An arginine juts from a short helix of a bacterial plasmid stabilization protein, beside a patch of leucines, isoleucines and a phenylalanine. The binder facing this site is an antibody Fv. Nothing here has been made or tested in a laboratory, so every structure and binding effect is a prediction.

The target is: MAQVRITDWCKSQKIPRLPTAMLPGFLKKLELLASDPFYGKPLRRDLARYRSVRLGRYRIVYRYQAETDTVWIVTVGIRKAGSRQDVYRELGRLLGGS

The starting design is: VH: QVQLVQSGAEVKKPGSSVKVSCKASGGSISNLVISWVRQAPGQGLEWMGWIDPSLGDTNYAQKFQGRVIITADESSNTAYMELNSLKSEDTAVYYCAKLFQEKKYYGYPAWNNALDIWGQGTMVTVSS VL: DIVLTQTPLSLPVSLGDQASISCRSSQSSSIESELIERHWYLQKPGQSPKLLIYKVSNRYSGVPDRFSGSGSGTDFTLKISRVEAEDLGVYFCSQSFLFTTATFGAGTKLELK

Folding the sequences together gives this model.
């Protein structure tokens, strides 16, 4: 099983804003990713190094580091296409894209 | 600086309820996460639950589920903890405290689970 | 579900002594461990608790550098390099998970011999 790590950004900025009701499902998805790091769909363009998995209206965005067998949870947020709050748009901004 | 000021001591009979207030100053309570912690005489600290007023989200320790109600009133900048069906074992000092918001990421607060600012405590005595 | 075992429960010292207080949590899954935070508080007589150390080793603002925290796995430790009279009181370790729960150790009373 892969190791699961969570970035400081995700821990301090994103996970505290998840509704409490979503937390059991969030943890189950992380366990799924530990057993199958390729379960999530690959993202495209400037986010091509990342994958995502659905959690209701939310998306868990991660990267698999094969060298250490580690799943890095990078962010979690609402999927809202066209919105500045959209999880993929926010990640693009953090990486210097738009 | 955020400060938390609690309501005064109360003496209650078994079976009654108590509602302790926690008024914030130096910041809006809607920007805080408020936990409630109690301490029986000569005992340690016991976490009861928290509220995030901006989300209207609450979480209670299993021991208190069904007996505790934590609320916030943004217009008065005050959080409340109500404990029902009081027993002598509920005699304690009740504290409110806020989650630590460390300023780190580009001016955004980095949330911590640590409790950095505490109210002065409210003694609740339950006796017949 | 998480139990914190804090040792010792009483720690008699002379001023100037080094003091060490240990806290151990029950084992968690690797994923749960990633989301756990560990802290230390001091409660002086007649006062509210105050935060000393957050996230194992970070001193809170205004805490003297004679206080240090360390830990790995399920064990974490608070050390005081030279105890002063203002350091006397009860020390609590704490563990919290995902803003959803918090647990406190039973406390260690730091007191003069």
């Amino acid at each position: 099983m892969a190791q699961v790590r969570i970035t400081d950004w995700c821990k301090s900025q994103k996970i505290p804003r998840l509704p409490t009701a979503m937390l059991p499902g969030f943890l189950k998805k992380l366990e799924l990713l530990a057993s199958d790091p390729f379960y999530g769909k690959p993202l495209r363009r400037d986010l091509a190094r990342y994958r995502s998995v659905r959690l209701g209206r939310y998306r868990i965005v991660y990267r698999y580091q094969a060298e250490t067998d580690t799943v890095w949870i990078v962010t979690v947020g609402i999927r809202k296409a066209g919105s500045r709050q959209d999880v993929y748009r926010e990640l693009g901004r953090l990486l210097g894209g738009s | 600086q955020v400060q938390l000021v609690q309501s005064g001591a109360e003496v209650k009979k078994p079976g009654s309820s108590v509602k302790v207030s926690c008024k914030a100053s130096g910041g809006s309570i809607s920007n805080l996460v408020i936990s409630w912690v109690r301490q029986a005489p000569g005992q340690g600290l016991e976490w009861m639950g928290w509220i995030d007023p901006s989300l209207g989200d609450t979480n209670y320790a299993q021991k208190f589920q069904g007996r505790v109600i934590i609320t916030a009133d943004e217009s008065s900048n005050t959080a409340y903890m109500e404990l029902n069906s009081l027993k002598s074992e509920d005699t304690a000092v009740y504290y409110c405290a806020k989650l630590f918001q460390e300023k780190k990421y580009y001016g955004y607060p980095a949330w911590n689970n640590a409790l950095d600012i505490w109210g002065q405590g409210t003694m609740v005595t339950v006796s017949s | 579900d998480i139990v914190l075992t804090q040792t010792p429960l009483s720690l008699p010292v002379s001023l100037g002594d080094q003091a060490s207080i240990s806290c151990r949590s029950s084992q968690s899954s690797s994923i749960e461990s990633e989301l756990i935070e560990r802290h230390w508080y001091l409660q002086k007589p007649g006062q509210s608790p105050k935060l000393l150390i957050y996230k194992v080793s970070n001193r809170y603002s205004g805490v003297p550098d004679r206080f240090s925290g360390s830990g790995s796995g399920t064990d974490f430790t608070l050390k005081i390099s030279r105890v002063e009279a203002e350091d006397l009181g009860v020390y609590f370790c704490s563990q919290s998970f995902l803003f959803t729960t918090a647990t406190f150790g039973a406390g260690t009373k730091l007191e003069l011999k």

H: and L: mark the binder's heavy and light chains, each numbered sequentially, and residues without a prefix belong to the target. At the start, CDR-H2 meets that arginine, R17, along with T20, while CDR-H3 reaches toward Q13 and P16. The light chain covers the strand residues V4 and I6 and the helix carrying L23, L27 and L30. Each step alters the incumbent, the best design so far, and is judged against it.

Would dropping L:E34L+L:F99R from the panel mean missing a better binder?

Prediction: Yes, it binds better and becomes the incumbent. In CDR-L1, L:E34 forms salt bridges with R5 and K11. Leucine gives these up, along with a hydrogen bond to the I6 backbone, but lies against V4 and I6 and keeps the backbone bond to K11. Nearby, L:L35 now reaches I15. In CDR-L3, arginine keeps the phenylalanine's contact with P16 and adds a hydrogen bond to its backbone, though it brings positive charge near R17. Either change could account for the gain.

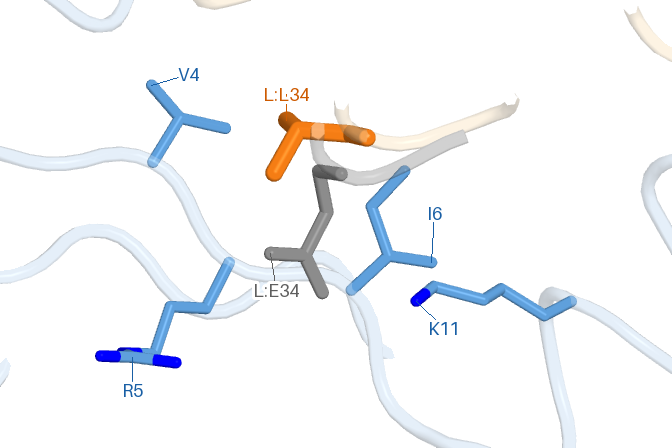
L:E34L with V4, R5, I6 and K11, showing the old side chain in gray, the new one in orange and target residues in blue. Only one of the repeated predictions is pictured each time, with dashes for its possible hydrogen bonds; a bond that most other predictions lack is treated as absent in the text.

Is H:Y105S likely to gain or lose affinity for the target?

Prediction: Neither; affinity probably holds, and the incumbent stays. This CDR-H3 tyrosine rests against W9 and Q13, whereas serine makes no lasting contact. The ring apparently contributes little.

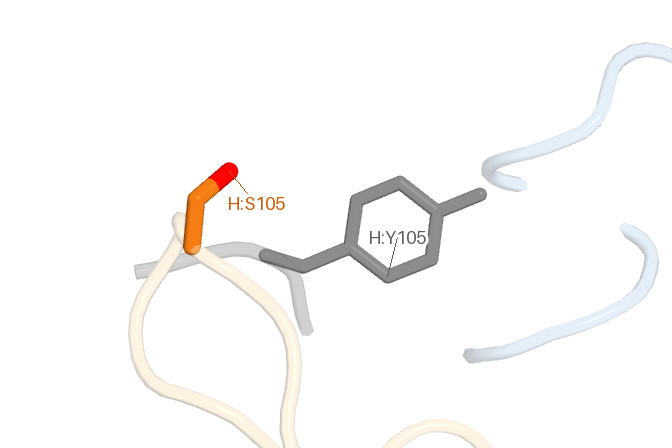
H:Y105S, with the old binder laid onto the new pose and no target residue close enough to draw.

What is the verdict on H:Y105D?

Prediction: Neutral, so the tyrosine remains. Aspartate also loses W9 and Q13 and finds no partner for its charge, again suggesting a peripheral position.

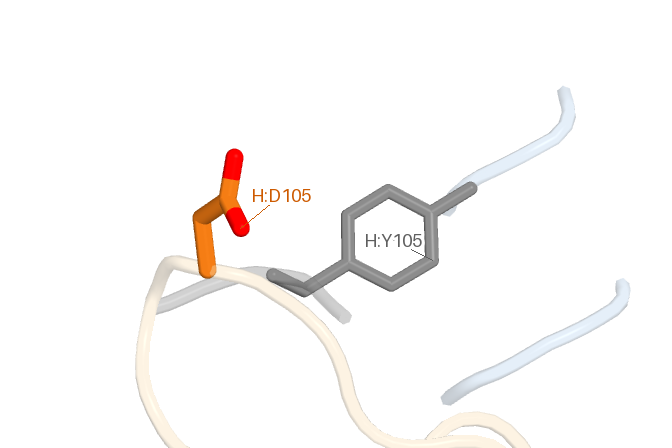
H:Y105D, with the old binder overlaid on the new pose and no target residue near enough to show.

Is H:D52W+L:L35G any cause for worry?

Prediction: Yes, binding worsens greatly, and the pair is discarded. Tryptophan leans on P16 and R17 but cannot replace the salt bridge from H:D52 to R17, and the hydrogen bond from H:S54 to R17 also disappears. Glycine has no side chain to cover I6 and I15 as L:L35 does. Both losses plausibly matter, but this step cannot separate them.

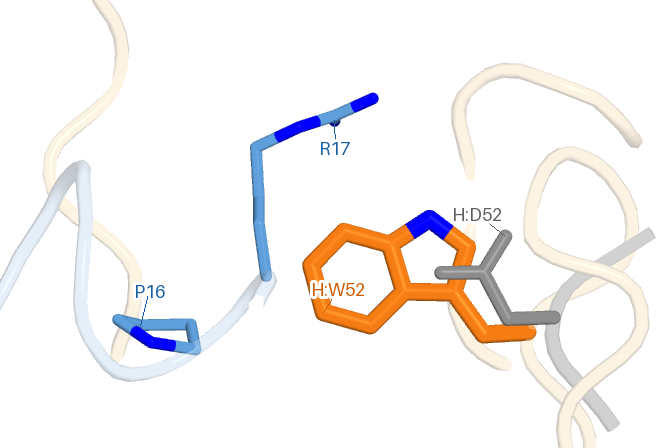
H:D52W beside P16 and R17.

Does L:I31T leave affinity intact?

Prediction: No, affinity drops, and isoleucine stays. In CDR-L1, it spans V4, L27, L30 and E31. Threonine keeps L30 and hydrogen-bonds to E31 but lets go of V4 and L27. The polar bond seems a poor exchange for that nonpolar reach.

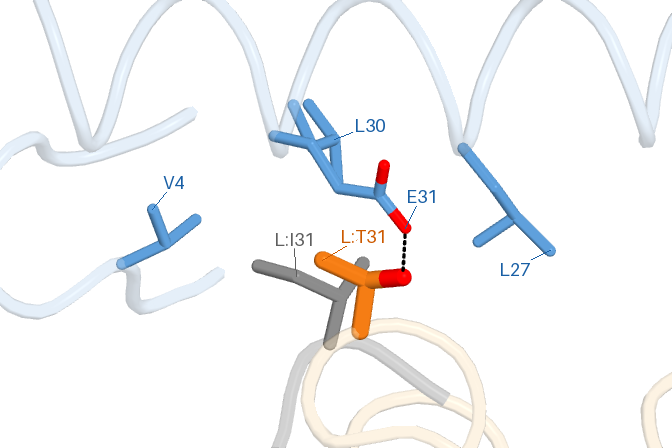
L:I31T with V4, L27, L30 and E31.

Would leaving out L:L98R mean missing a better binder?

Prediction: No, it binds about the same and is not adopted. This CDR-L3 leucine touches I15 and L23. Arginine keeps I15, loses L23 and hydrogen-bonds to the backbones of P16 and L18. Its long, flexible side chain may recover in polar bonds what it gives up in packing.

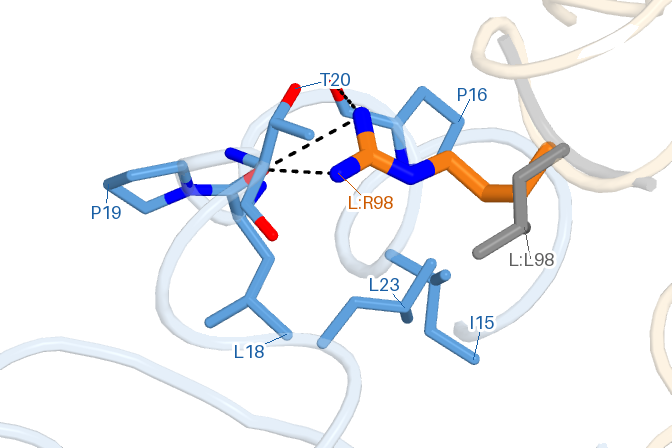
L:L98R among I15, P16, L18, P19, T20 and L23.

Is H:P109Q likely to raise or lower affinity?

Prediction: Probably neither, and proline stays. This CDR-H3 residue bonds to Q13 through its backbone, which glutamine does equally well. H:Y108 takes over from H:Y105 in touching Q13.

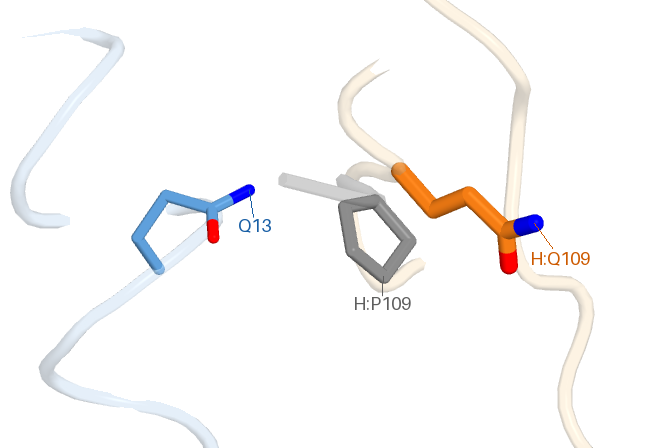
H:P109Q next to Q13.

And the verdict on H:P109L?

Prediction: Neutral, leaving the incumbent in place. The backbone bond to Q13 survives again, while H:Y105 slips off Q13. Polar and nonpolar replacements fare alike, as fits a contact made by the main chain.

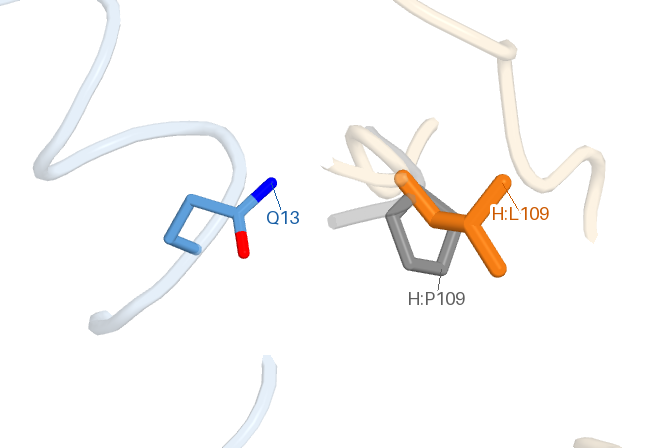
H:P109L next to Q13.

Should I be concerned about L:L35F?

Prediction: No, it should enhance binding, and it becomes the incumbent. Leucine reaches I6 and I15. Phenylalanine keeps both and extends to F26, L27 and L30, although L:L98 loses touch with I15. The larger ring probably fills the hydrophobic space between strand and helices more completely.

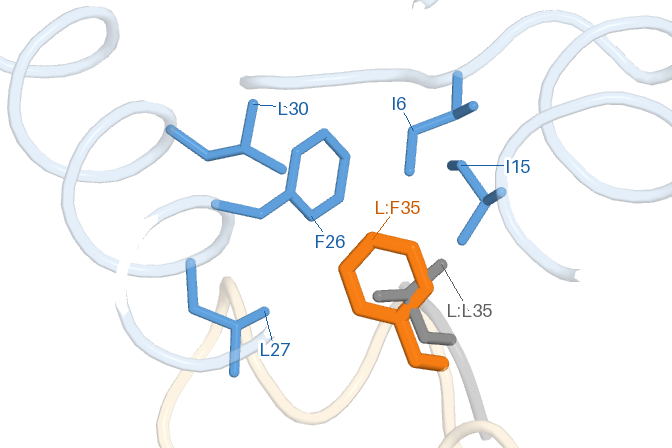
L:L35F with I6, I15, F26, L27 and L30.

Is affinity preserved with L:T100E?

Prediction: No, it falls, and the change is rejected. Threonine and glutamate both lie against L23 from CDR-L3, so the contacts alone do not explain the decline. A charge may be costly to hold beside a leucine.

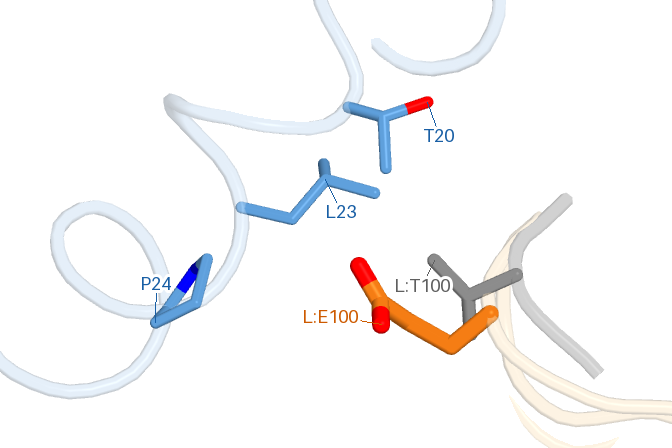
L:T100E near T20, L23 and P24.

If I skip H:T58A, do I miss a better binder?

Prediction: No, binding is much the same, and threonine remains. This CDR-H2 residue only grazes T20, and alanine makes no stable contact, so there seems to be little to lose.

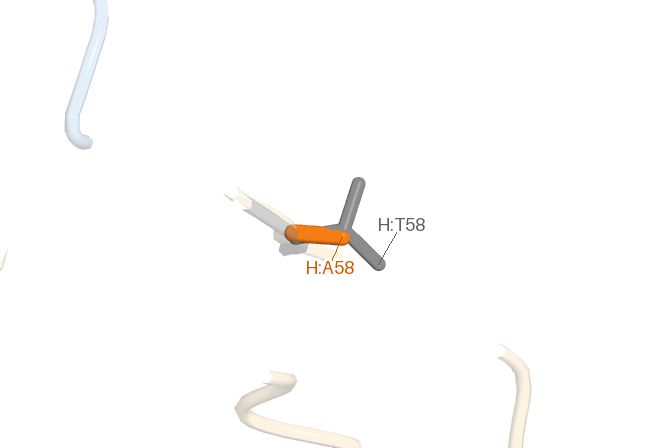
H:T58A, with no target residue close enough to draw.

Is L:T100L likely to gain or lose affinity?

Prediction: It is likely to gain, and it becomes the incumbent. The partner is still L23. Taken with the glutamate result, this suggests that the position rewards a nonpolar side chain against that leucine.

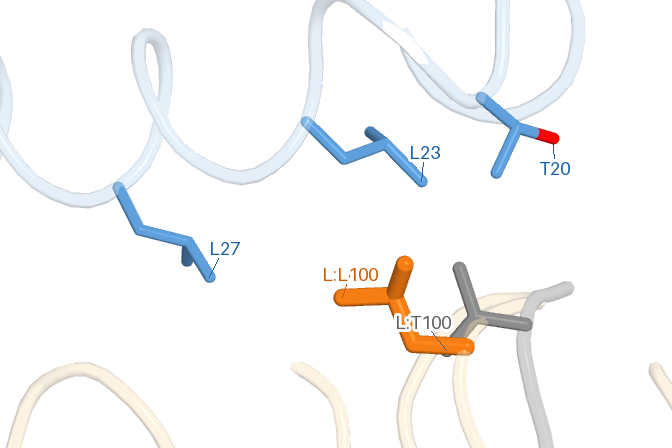
L:T100L near T20, L23 and L27.

What is the verdict on L:E32I?

Prediction: Neutral, and it is not carried forward. Neither glutamate nor isoleucine holds a contact with the target from this CDR-L1 position. Added hydrophobicity appears to be of no use without a surface to meet.

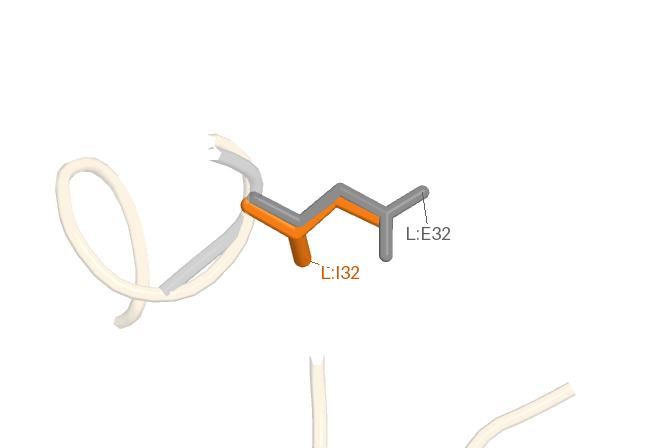
L:E32I, with no target residue within drawing range.

Need I worry about H:L55R+L:L98Y?

Prediction: Yes, binding is far weaker, and the incumbent stands. In CDR-H2, arginine lies along R17 as H:L55 does and adds a bond to its backbone. Tyrosine keeps L23, trades L27 for I15 and P16, and bonds to the I15 backbone, while L:I31 picks up L27. Meanwhile R17 loses both its salt bridge with H:D52 and its hydrogen bond with H:S54. This step alone cannot assign the damage to either change.

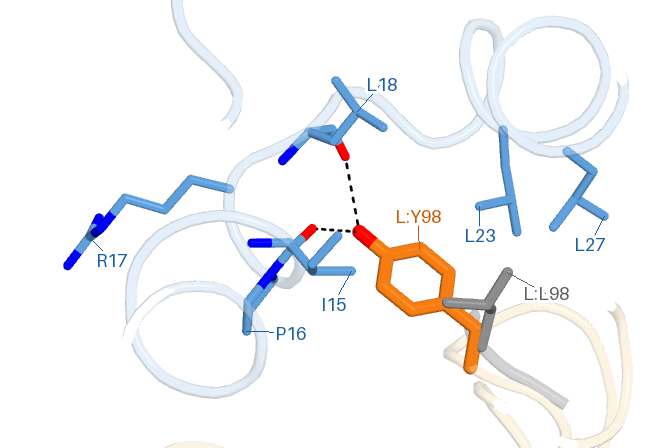
L:L98Y with I15, P16, R17, L18, L23 and L27.

Does H:L55R by itself leave affinity intact?

Prediction: Yes, it is about level, so leucine stays. Arginine again rests on R17 and bonds to its backbone, perhaps offsetting the repulsion between like charges. H:D52 and H:S54 keep their hold, which casts suspicion on the tyrosine in the previous step.

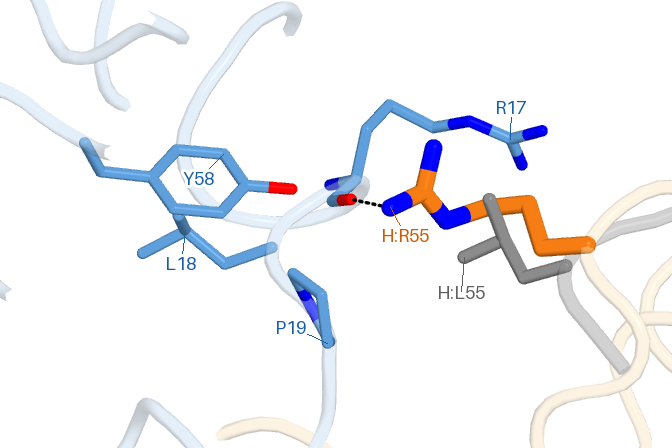
H:L55R with R17, L18, P19 and Y58.

Would dropping H:P109S+L:L98W cost me a better binder?

Prediction: No, binding declines, so the pair can go. Serine preserves the backbone bond to Q13. Tryptophan keeps L23 and adds I15, L18 and F26, but leaves L27. Since H:P109 tolerates other replacements, the bulky ring is the likelier cause, though it is not tested alone.

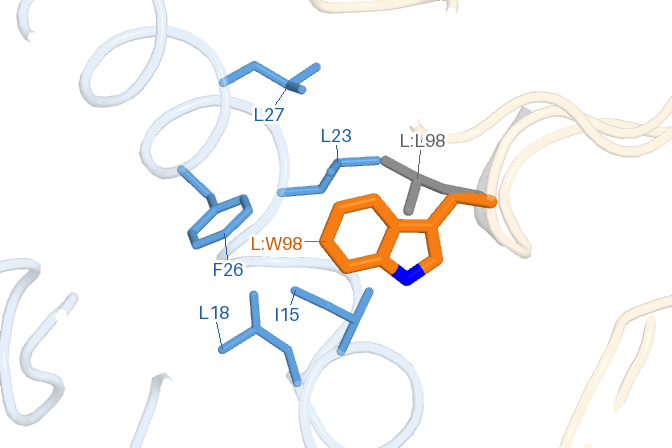
L:L98W among I15, L18, L23, F26 and L27.

Is L:I31V+L:F35L likely to strengthen or weaken binding?

Prediction: It is likely to weaken it, and neither change is kept. Valine holds L30 and E31 but falls short of V4. Leucine retains only I6, giving up the phenylalanine's contacts with I15, F26, L27 and L30. Both changes thin the hydrophobic cover, in line with earlier steps at these positions.

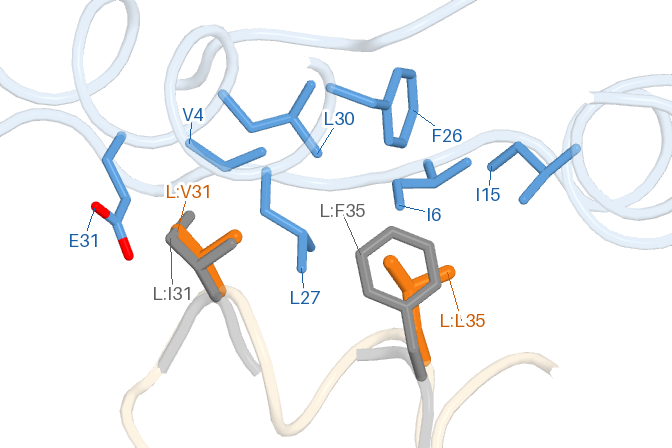
L:F35L and L:I31V with V4, I6, I15, F26, L27, L30 and E31.

What is the verdict on L:L98Y alone?

Prediction: Strongly detrimental, and leucine stays. Tyrosine keeps L23, touches I15 and bonds to the backbones of I15 and L18, but loses L27. This change is enough to explain the large drop seen with H:L55R+L:L98Y. A rigid ring may fit poorly where flexible arginine is tolerated, although arginine is tried only before L:F35 is in place.

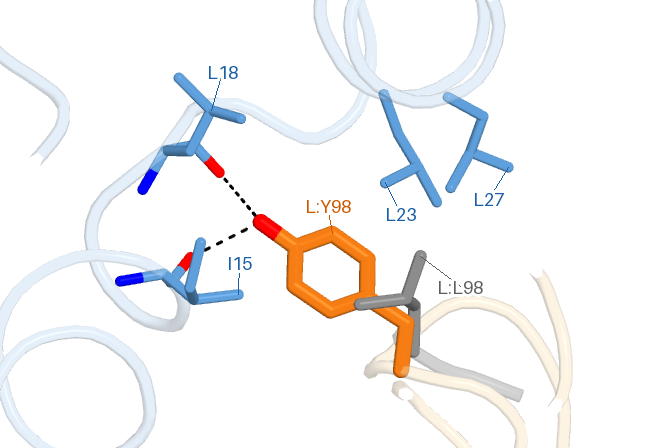
L:L98Y with I15, L18, L23 and L27.

Which design comes out best?

The one carrying L:E34L+L:L35F+L:F99R+L:T100L, with the heavy chain unchanged. It is predicted to bind far better than the start, and its interface is modelled with confidence.

Its sequence is: VH: QVQLVQSGAEVKKPGSSVKVSCKASGGSISNLVISWVRQAPGQGLEWMGWIDPSLGDTNYAQKFQGRVIITADESSNTAYMELNSLKSEDTAVYYCAKLFQEKKYYGYPAWNNALDIWGQGTMVTVSS VL: DIVLTQTPLSLPVSLGDQASISCRSSQSSSIESLFIERHWYLQKPGQSPKLLIYKVSNRYSGVPDRFSGSGSGTDFTLKISRVEAEDLGVYFCSQSFLRLTATFGAGTKLELK

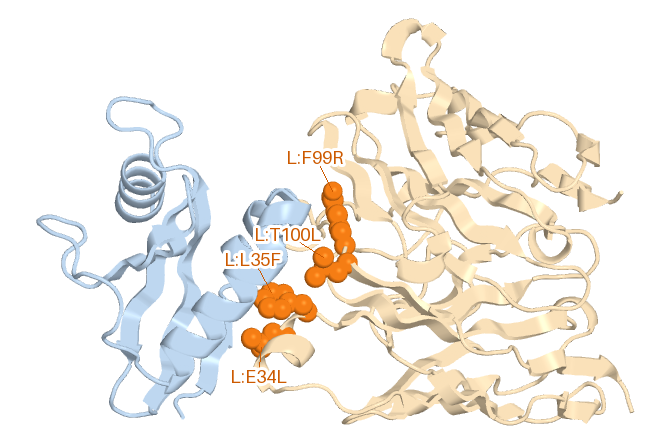
The whole final complex, with the target in pale blue, the binder in pale orange and the side chains that differ from the start as orange spheres.

What does this target want from a binder?

The predictions favor well-fitted nonpolar side chains from the light chain. That means phenylalanine at L:35 for the space lined by I6, I15, F26, L27 and L30, isoleucine at L:31 to reach V4, and leucines at L:98 and L:100 against L23. L:L34 on the strand and L:R99 at the P16 backbone are favored as a pair.

The heavy chain supplies most of the polar contacts. H:D52 and H:S54 hold R17 and H:D57 bonds to T20, though none is changed in isolation. H:55, H:58, H:105, H:109 and L:32 tolerate the replacements tried, without predicted gain.

The predictions argue against smaller side chains at L:31 or L:35, a negative charge at L:100 and aromatic rings at L:98, tyrosine above all. Designs that lose the salt bridge to R17 also fare poorly, though always with other changes in play.